The binder covered a patch of dihydroneopterin triphosphate diphosphatase, from Pseudomonadota, made of two loops and the strands beside them. One loop was rich in aspartate, while the other presented prolines, leucines and a lysine. All structures and outcomes here were computed, and no statement about binding has been tested by experiment.

Target sequence: MLKRPVSVLVVIITETGDAAIMQRADDDQFWQSVTGSVESGEDIESAAIRELAEETGLTPKMGRWINMNHSVCYTIRPQWRHRYPSGVVTNTEHWFALVLPKTVPLKLAPLEHLDYRWLTASQAQSQCSSASNAKAIQRLLDSM

Starting design, a 64-residue minibinder: SLADELLAIIEALAEREHDLKTGPDAESPEDQAEMEAIKALMFILVKAYFKQAREEERRRRRAQ

Predicted complex (target, then binder):
């Protein structure tokens, strides 16, 4: 099924300043926070909670759930364009965060992500593969 | 289908790896070695799954 050009990003960070990034299964050099498309009939925050659970096994009640009330629009990378309807070239991404008391094991969805890392937030910013992801981490840090 | 069989293996390995890393002996050399072996297998199997799933989708489209 083709994706809608509306998505979510969930930054996962701890009170001690560690952030999680995950290795994409379909591009093993690409590291990212939780991300996924909003589905038909689904509100944006529900999509963020759903993607968080699907990709990591985490739920909002495990920490402080934050709607960052911010979105960005970016050009879809050519390698991913085939997943969207014809003529769609941009995506709008809405930012959320989960702040946990400490690092925890993640339960990855193996067709989404192969591995994950807990890094300092600074290291996660430098090692994630997307500019919007790095900016979301920075925005969250600035608000803490 | 072969893609379905690969996916079943992938899911079983992912469950085993999670059980090891949340289990009581997660820090042991034995369990860490098993988790590393699973990660290496997963890398290979997931790439094989994507290739096989694409081929099966192409066959279905040609049959239509």
């Amino acid at each position: 099924m083709l994706k809608r050009p509306v998505s979510v990003l969930v930054v996962i960070i701890t009170e001690t300043g560690d952030a999680a990034i995950m290795q994409r299964a379909d591009d093993d050099q690409f590291w990212q926070s939780v991300t996924g498309s909003v589905e038909s009939g689904e509100d944006i925050e529900s999509a963020a909670i759903r993607e968080l659970a699907e990709e990591t096994g985490l739920t909002p009640k495990m920490g402080r759930w934050i709607n960052m009330n911010h979105s960005v629009c970016y050009t879809i990378r050519p390698q991913w364009r085939h997943r969207y309807p014809s003529g769609v070239v941009t995506n709008t991404e809405h930012w959320f965060a989960l702040v946990l008391p400490k690092t925890v094991p993640l339960k990855l969805a193996p067709l989404e992500h192969l591995d994950y890392r807990w890094l300092t937030a600074s290291q996660a910013q430098s090692q994630c593969s997307s500019a919007s992801n790095a900016k979301a981490i920075q925005r969250l840090l600035d608000s803490m | 289908s072969l893609a379905d069989e690969l996916l079943a293996i992938i899911e079983a390995l992912a469950e085993r790896e999670h059980d090891l890393k949340t289990g009581p002996d997660a820090e042991s050399p034995e369990d860490q070695a098993e988790m590393e072996a699973i990660k290496a297998l997963m890398f290979i199997l997931v790439k094989a799954y994507f290739k096989q799933a694409r081929e099966e989708e192409r066959r279905r489209r040609r049959a239509q």

On the binder's first helix, L7 lay against target L111, I10 and A14 against P110, H18 against K107, and K21 and T22 against P105. On the second, M42 met target P110, F43 met D28 and L114, V46 met L111 and L114, Y49 met L111, and F50 met A25 and D26. Salt bridges joined binder E15, K39 and K47 to target K107, D115 and D28, respectively. Each mutant was made from the running best, initially this design, and compared with it. Mutations always refer to the binder.

K21→I with K39→R was predicted to bind worse. Isoleucine still touched target P105 but gave up the lysine's hydrogen bond to the L106 backbone, which its hydrocarbon side chain could not form. Arginine preserved the salt bridge to D115, making position 21 the likelier cause.

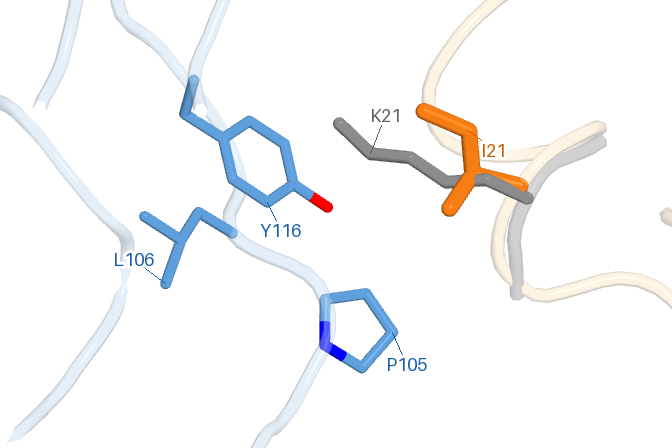
K21→I beside target P105, L106 and Y116, with the old side chain in gray, the new one in orange and target residues in blue. In every panel, a dashed line is a polar contact in that particular model; some don't hold up in repeat predictions, and the text doesn't count them.

The mutant carrying I10→R and F43→R was expected to be a much weaker binder. It could not be placed reliably on the target. Both original side chains were hydrophobic, I10 covering target P110 and F43 reaching L114 and D28, and burying charges there may have been too costly, even with an aspartate nearby.

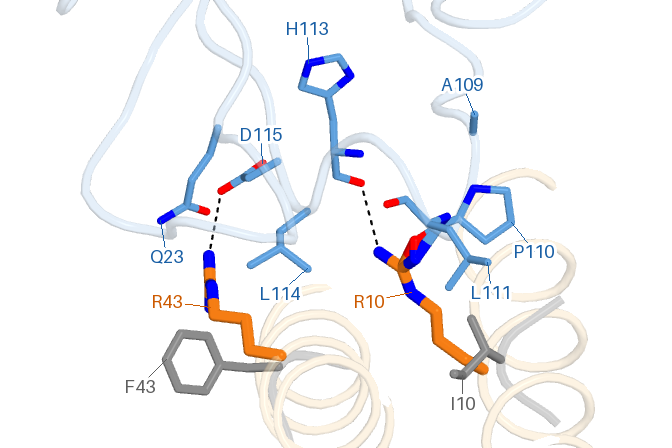
I10→R and F43→R near target P110, L111, L114 and D115.

Together, H18→M and F43→N were predicted to destabilize the complex greatly. Methionine kept the contact with target K107 and added L106, although binder K21 lost its hydrogen bond to that residue's backbone. The short, polar asparagine left D28 and only grazed L114, suggesting that the surface once covered by phenylalanine was poorly filled.

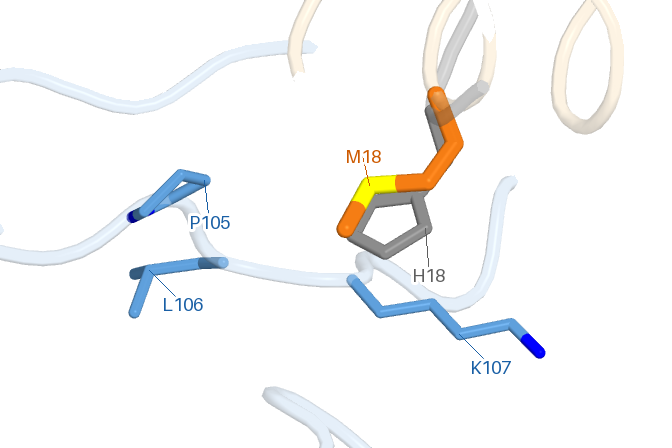
H18→M alongside target P105, L106 and K107.

Combining V46→M with Y49→E gave a mutant predicted to bind far worse. No dependable model of the complex emerged. Both original residues had rested on target L111, and trading an aromatic ring for a carboxylate beside that leucine was plausibly unfavorable, though the methionine's share was unknown.

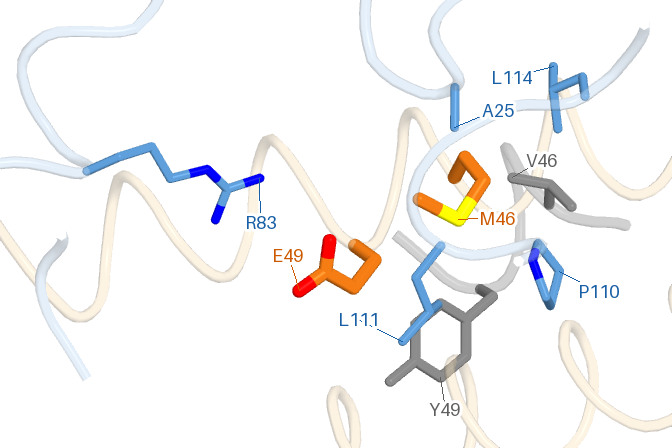
V46→M and Y49→E with target A25, L111 and L114.

With L7→Y and Y49→M, the design was expected to be a weaker binder. Both new side chains still met target L111, while binder M42 slipped off P110. Moving the aromatic bulk from one helix to the other may have disturbed the fit, but the contacts offered no firm explanation.

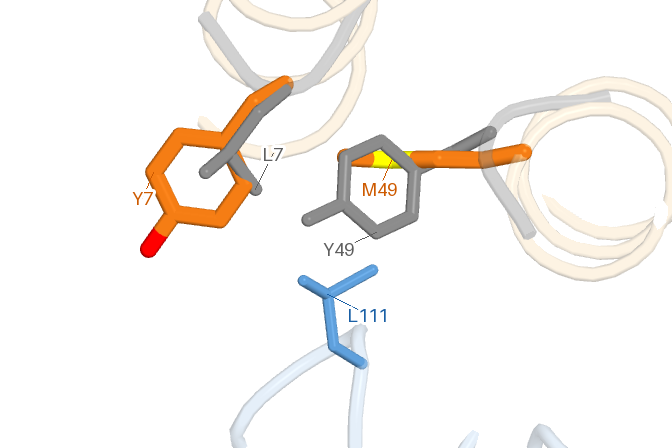
L7→Y and Y49→M around target L111.

T22→I and V46→I were predicted to destabilize the complex. I22 stayed on target P105, whereas I46 kept L114 and lost L111. Binder M42 left P110, and K21 moved from P105 and the L106 backbone to Y116. A slightly larger branched side chain at either position may have been enough to change how the helices sat.

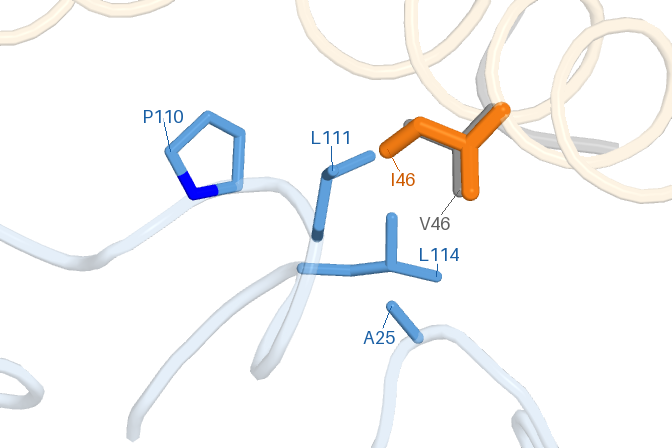
V46→I among target A25, P110, L111 and L114.

Next came I10→Y with K21→M, a pair predicted to bind much worse. The binder's placement became uncertain, so new contacts could not be read. Tyrosine may have been too bulky for the spot on target P110, and methionine lacked the amino group with which K21 had bonded to the L106 backbone.

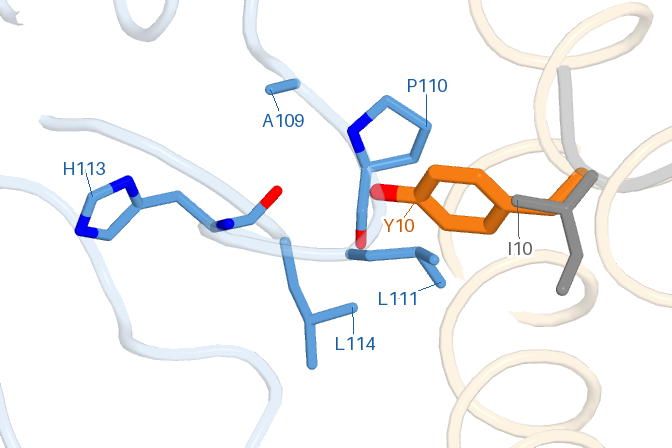
I10→Y near target P110, L111 and L114, with the mutant laid onto the earlier design's pose.

A much weaker binder was expected from A14→I plus Y49→I. This mutant also lacked a trustworthy docked arrangement. Alanine had sat directly against target P110, where a branched side chain might not fit, and isoleucine at 49 offered L111 less reach than tyrosine had.

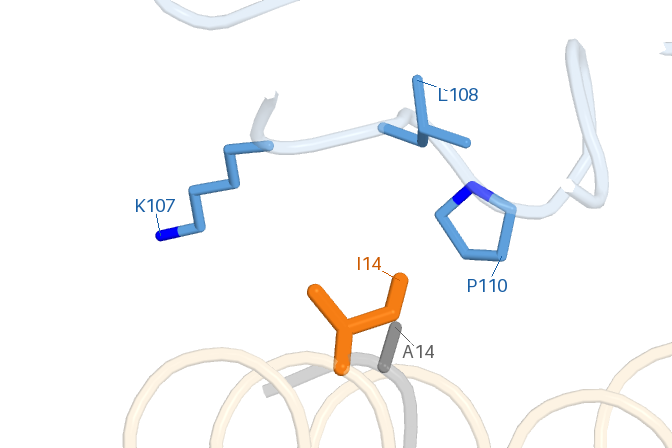
A14→I near target K107, L108 and P110, with the mutant laid onto the earlier design's pose.

The mutations V46→A and K47→M were predicted to destabilize the complex severely. Alanine lost target L111 and scarcely reached L114. Methionine gave up the salt bridge to D28 and only brushed A25 and D26. Binder M42 also left P110, and K21 exchanged its L106 hydrogen bond for contact with Y116. The simultaneous loss of packing and a charge pair probably accounted for the drop.

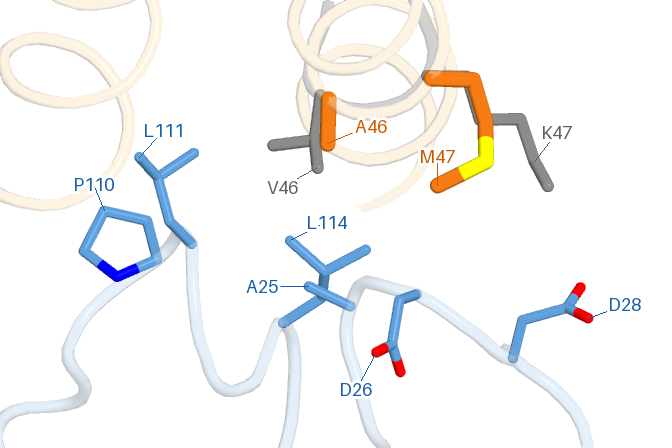
V46→A and K47→M facing target A25, D26, D28, L111 and L114.

E15→R paired with M42→Y was predicted to bind far worse. The modelling settled on no reliable complex. The charge reversal replaced the salt-bridge partner of target K107 with a residue that could repel it, and a rigid ring at 42 may have crowded P110. Either could have been responsible.

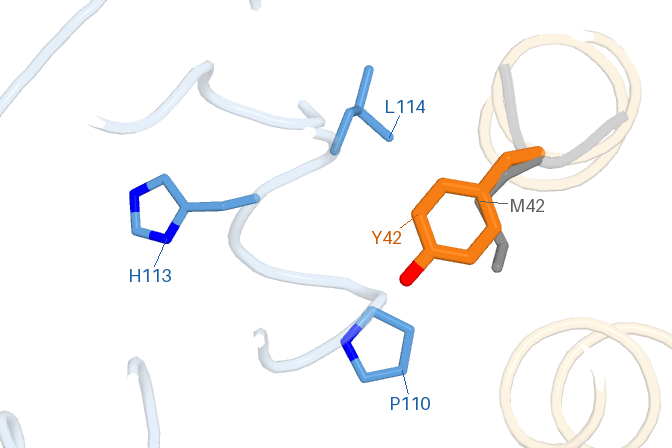
M42→Y next to target P110, H113 and L114.

The mutant with I10→A and F50→P was expected to be a far weaker binder. The binder shifted on the target: A10 met L111 instead of P110, E11 took up P110, L7 lost L111, and K21 left P105 and L106 for Y116 and a salt bridge with D115. P50 made no lasting contact where phenylalanine had covered A25 and D26. Proline tends to distort helices, which may have compounded the loss of two large side chains.

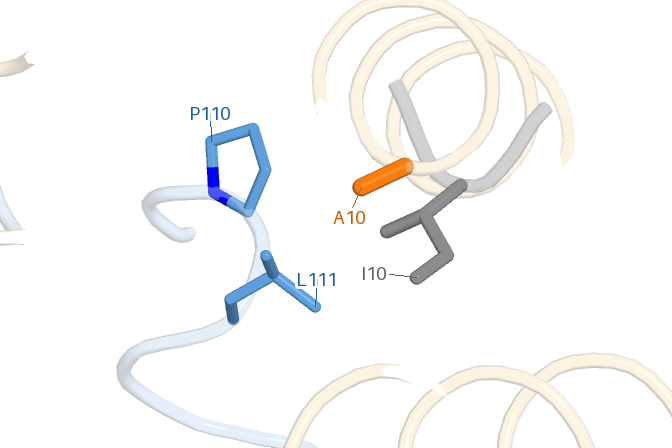
I10→A beside target P110 and L111.

F43→L with E55→I was predicted to stabilize the complex. Leucine stayed against target D28 but no longer met L114, and position 55 had no persistent target contact before or after. Binder K21 gained Y116 and lost its hydrogen bond to L106. These contacts did not explain the gain, though leucine did keep position 43 hydrophobic and suits a helix well. Both mutations were carried forward in the new running best.

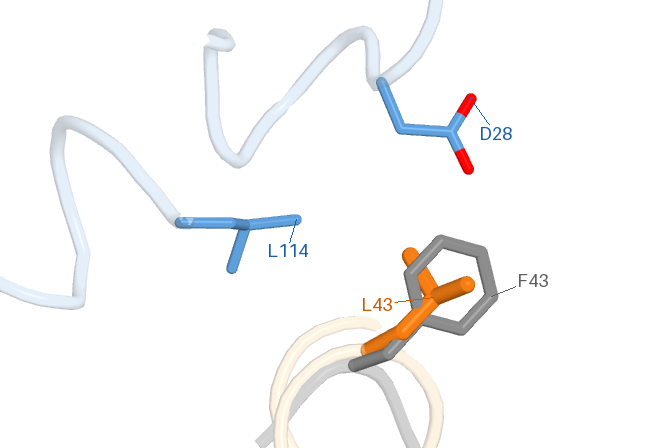
F43→L with target D28 and L114.

Adding E17→H and M42→Q gave a mutant predicted to bind much better. Binder E17 had held a negative charge close to target D115, and histidine packed against that aspartate instead. Glutamine settled on L114, where methionine had only skimmed P110 and L114. Binder K21 gained a hydrogen bond to the Y116 backbone, and K39 gained one to Q23.

Relief of repulsion and the new hydrogen bonds were plausible causes, although the two mutations were not tested apart. The gain came despite binder E36 approaching D115, V46 leaving L114, F50 leaving A25 and K47 losing its salt bridge to D28. This mutant became the running best, with all four mutations carried forward.

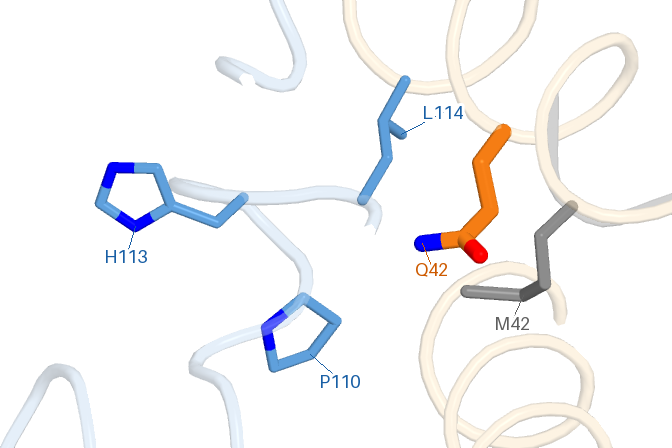
M42→Q beside target P110, H113 and L114.

L7→M and F50→L were predicted to leave binding about the same. Methionine took over the contact with target L111. F50 had by now come to rest on L111 too, and leucine did not maintain that contact, suggesting that the ring was dispensable in this arrangement. Neither mutation was kept.

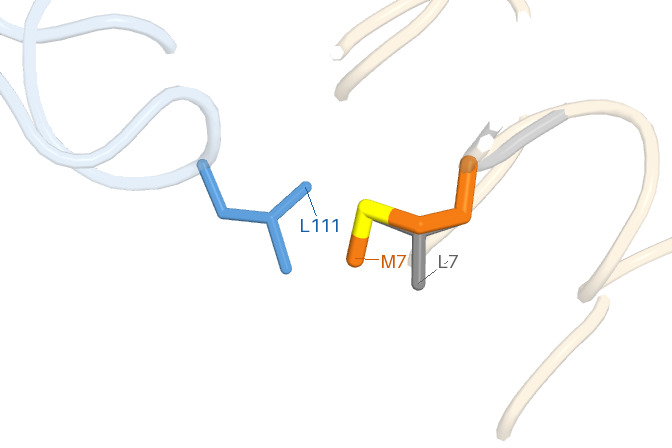
L7→M against target L111.

When L7→M was combined with V46→R, the predicted stability of the complex was essentially unchanged. M7 again met target L111. Valine had packed against A25 and L111, whereas arginine lay along A25 and D26 and hydrogen-bonded to the L111 backbone. Binder L43 moved from D26 to L114. The polar bond may have offset the lost leucine packing, and the running best stayed as it was.

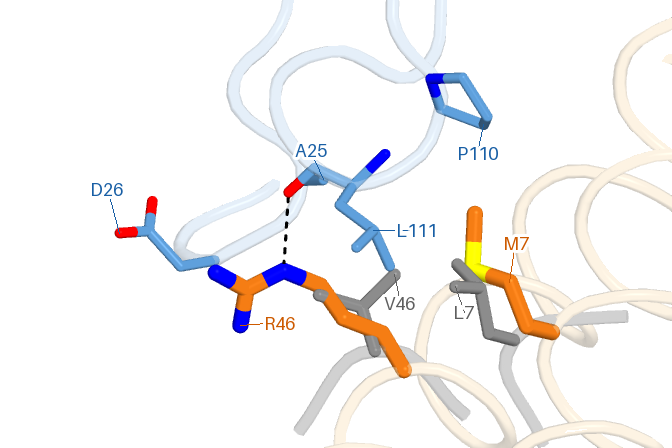
V46→R and L7→M with target A25, D26, P110 and L111.

E11→V together with K21→E was expected to make a weaker binder. Position 11 remained in marginal contact with target P110. E21 touched P105 and Y116 and hydrogen-bonded to Y116, but lacked the lysine's bond to that residue's backbone and its salt bridge to D115. Binder H17 left D115, and K39 lost Q23. Earlier contacts of V46, K47 and F50 returned, apparently without making up for the charge reversal.

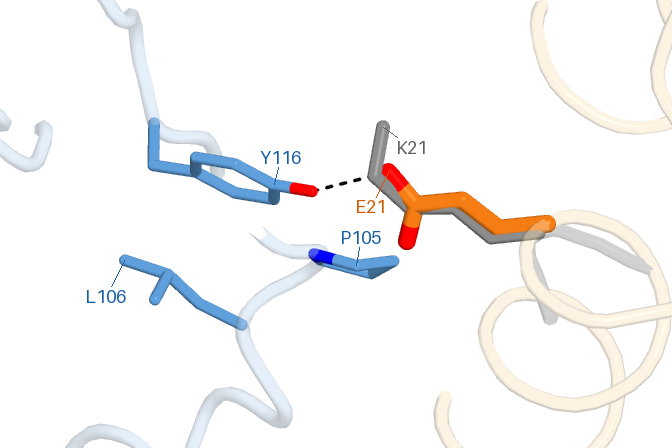
K21→E near target P105, L106 and Y116, with the old binder laid onto the new pose.

The pair H17→D and L43→K was predicted to bind far worse. Aspartate held no stable contact where histidine had met target D115, perhaps because the two acids repelled each other. Lysine abandoned D26 and D28, despite their opposite charge, and only grazed Q23 and L114. Binder K21 lost its bonds to D115 and the Y116 backbone, while V46 regained L114 and F50 regained A25.

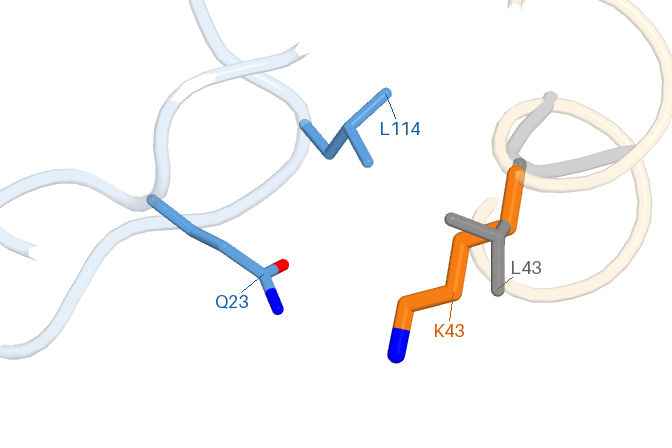
L43→K near target Q23 and L114, with the old binder laid onto the new pose.

A large destabilization of the complex was predicted for L7→A with L43→G. Alanine hardly reached target L111, and glycine lost D26 and D28 altogether. Binder H17 left D115, and K21 lost its bonds to D115 and Y116, although E11, V46 and F50 picked up contacts. Removing both leucines probably loosened the fit, and glycine may also have weakened the helix.

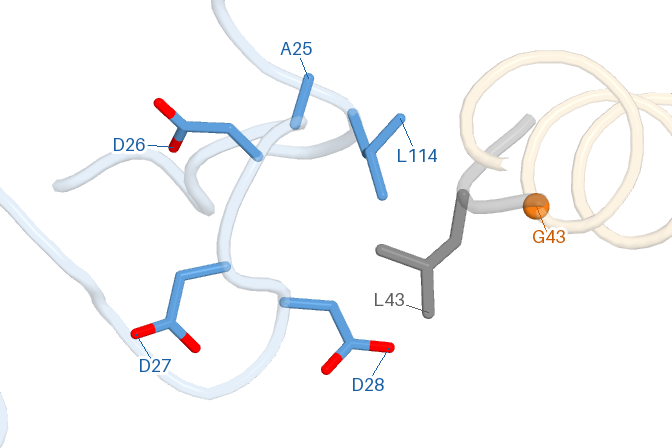
L43→G opposite target A25, D26, D27, D28 and L114.

H17→K with Y49→W was expected to be a weaker binder. Lysine hydrogen-bonded to the backbone of target L114 instead of packing against D115, and tryptophan stayed on L111. Binder V46 gained L114 and F50 gained D26, but the hydrogen bonds from K21 to the Y116 backbone and from K39 to Q23 disappeared. Either longer side chain may have displaced those bonds.

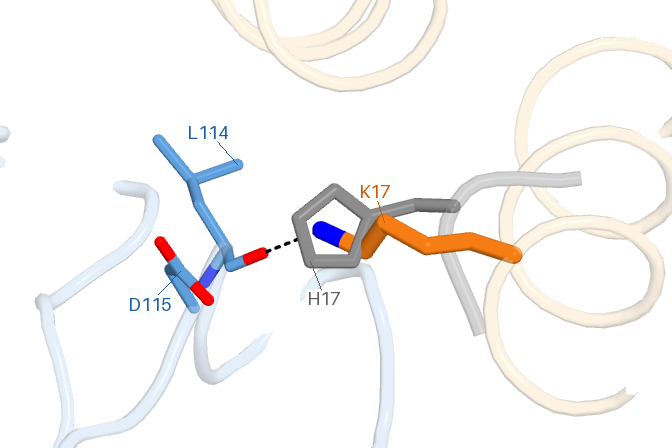
H17→K beside target L114 and D115.

The best design overall carried E17→H, M42→Q, F43→L and E55→I. It was predicted to bind far better than the starting design, with a confidently modelled interface.

Final design: SLADELLAIIEALAERHHDLKTGPDAESPEDQAEMEAIKALQLILVKAYFKQARIEERRRRRAQ

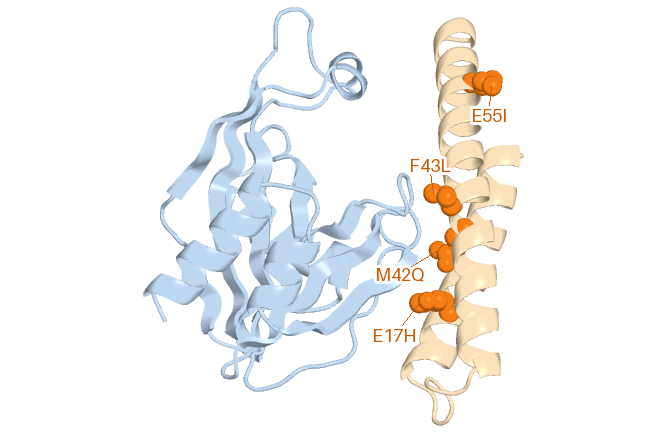
The whole final complex, with the target in pale blue, the binder in pale orange and side chains that differ from the start as orange spheres.

Because mutations came in pairs, preferences at single positions remained inferences. The predictions favored a largely nonpolar cover for target P110 and L111: leucine or methionine at binder position 7, isoleucine at 10, a small alanine at 14 and tyrosine at 49. Position 46 accepted valine or an arginine that reached the L111 backbone, and 50 tolerated leucine. Binder H18 and T22 lay against target K107 and P105.

Around target D115, the predictions favored histidine at binder position 17 and lysines at 21 and 39, which formed salt bridges to the aspartate and hydrogen bonds to the Y116 backbone and Q23, respectively. Glutamine at 42 suited target L114, and leucine at 43 suited D26 and D28 despite their charge. The predictions argued against acids at 17 or 21, polar residues or glycine at 43, alanine at 7, 10 or 46, added bulk at 10 or 14, an aromatic ring at 42 and proline at 50.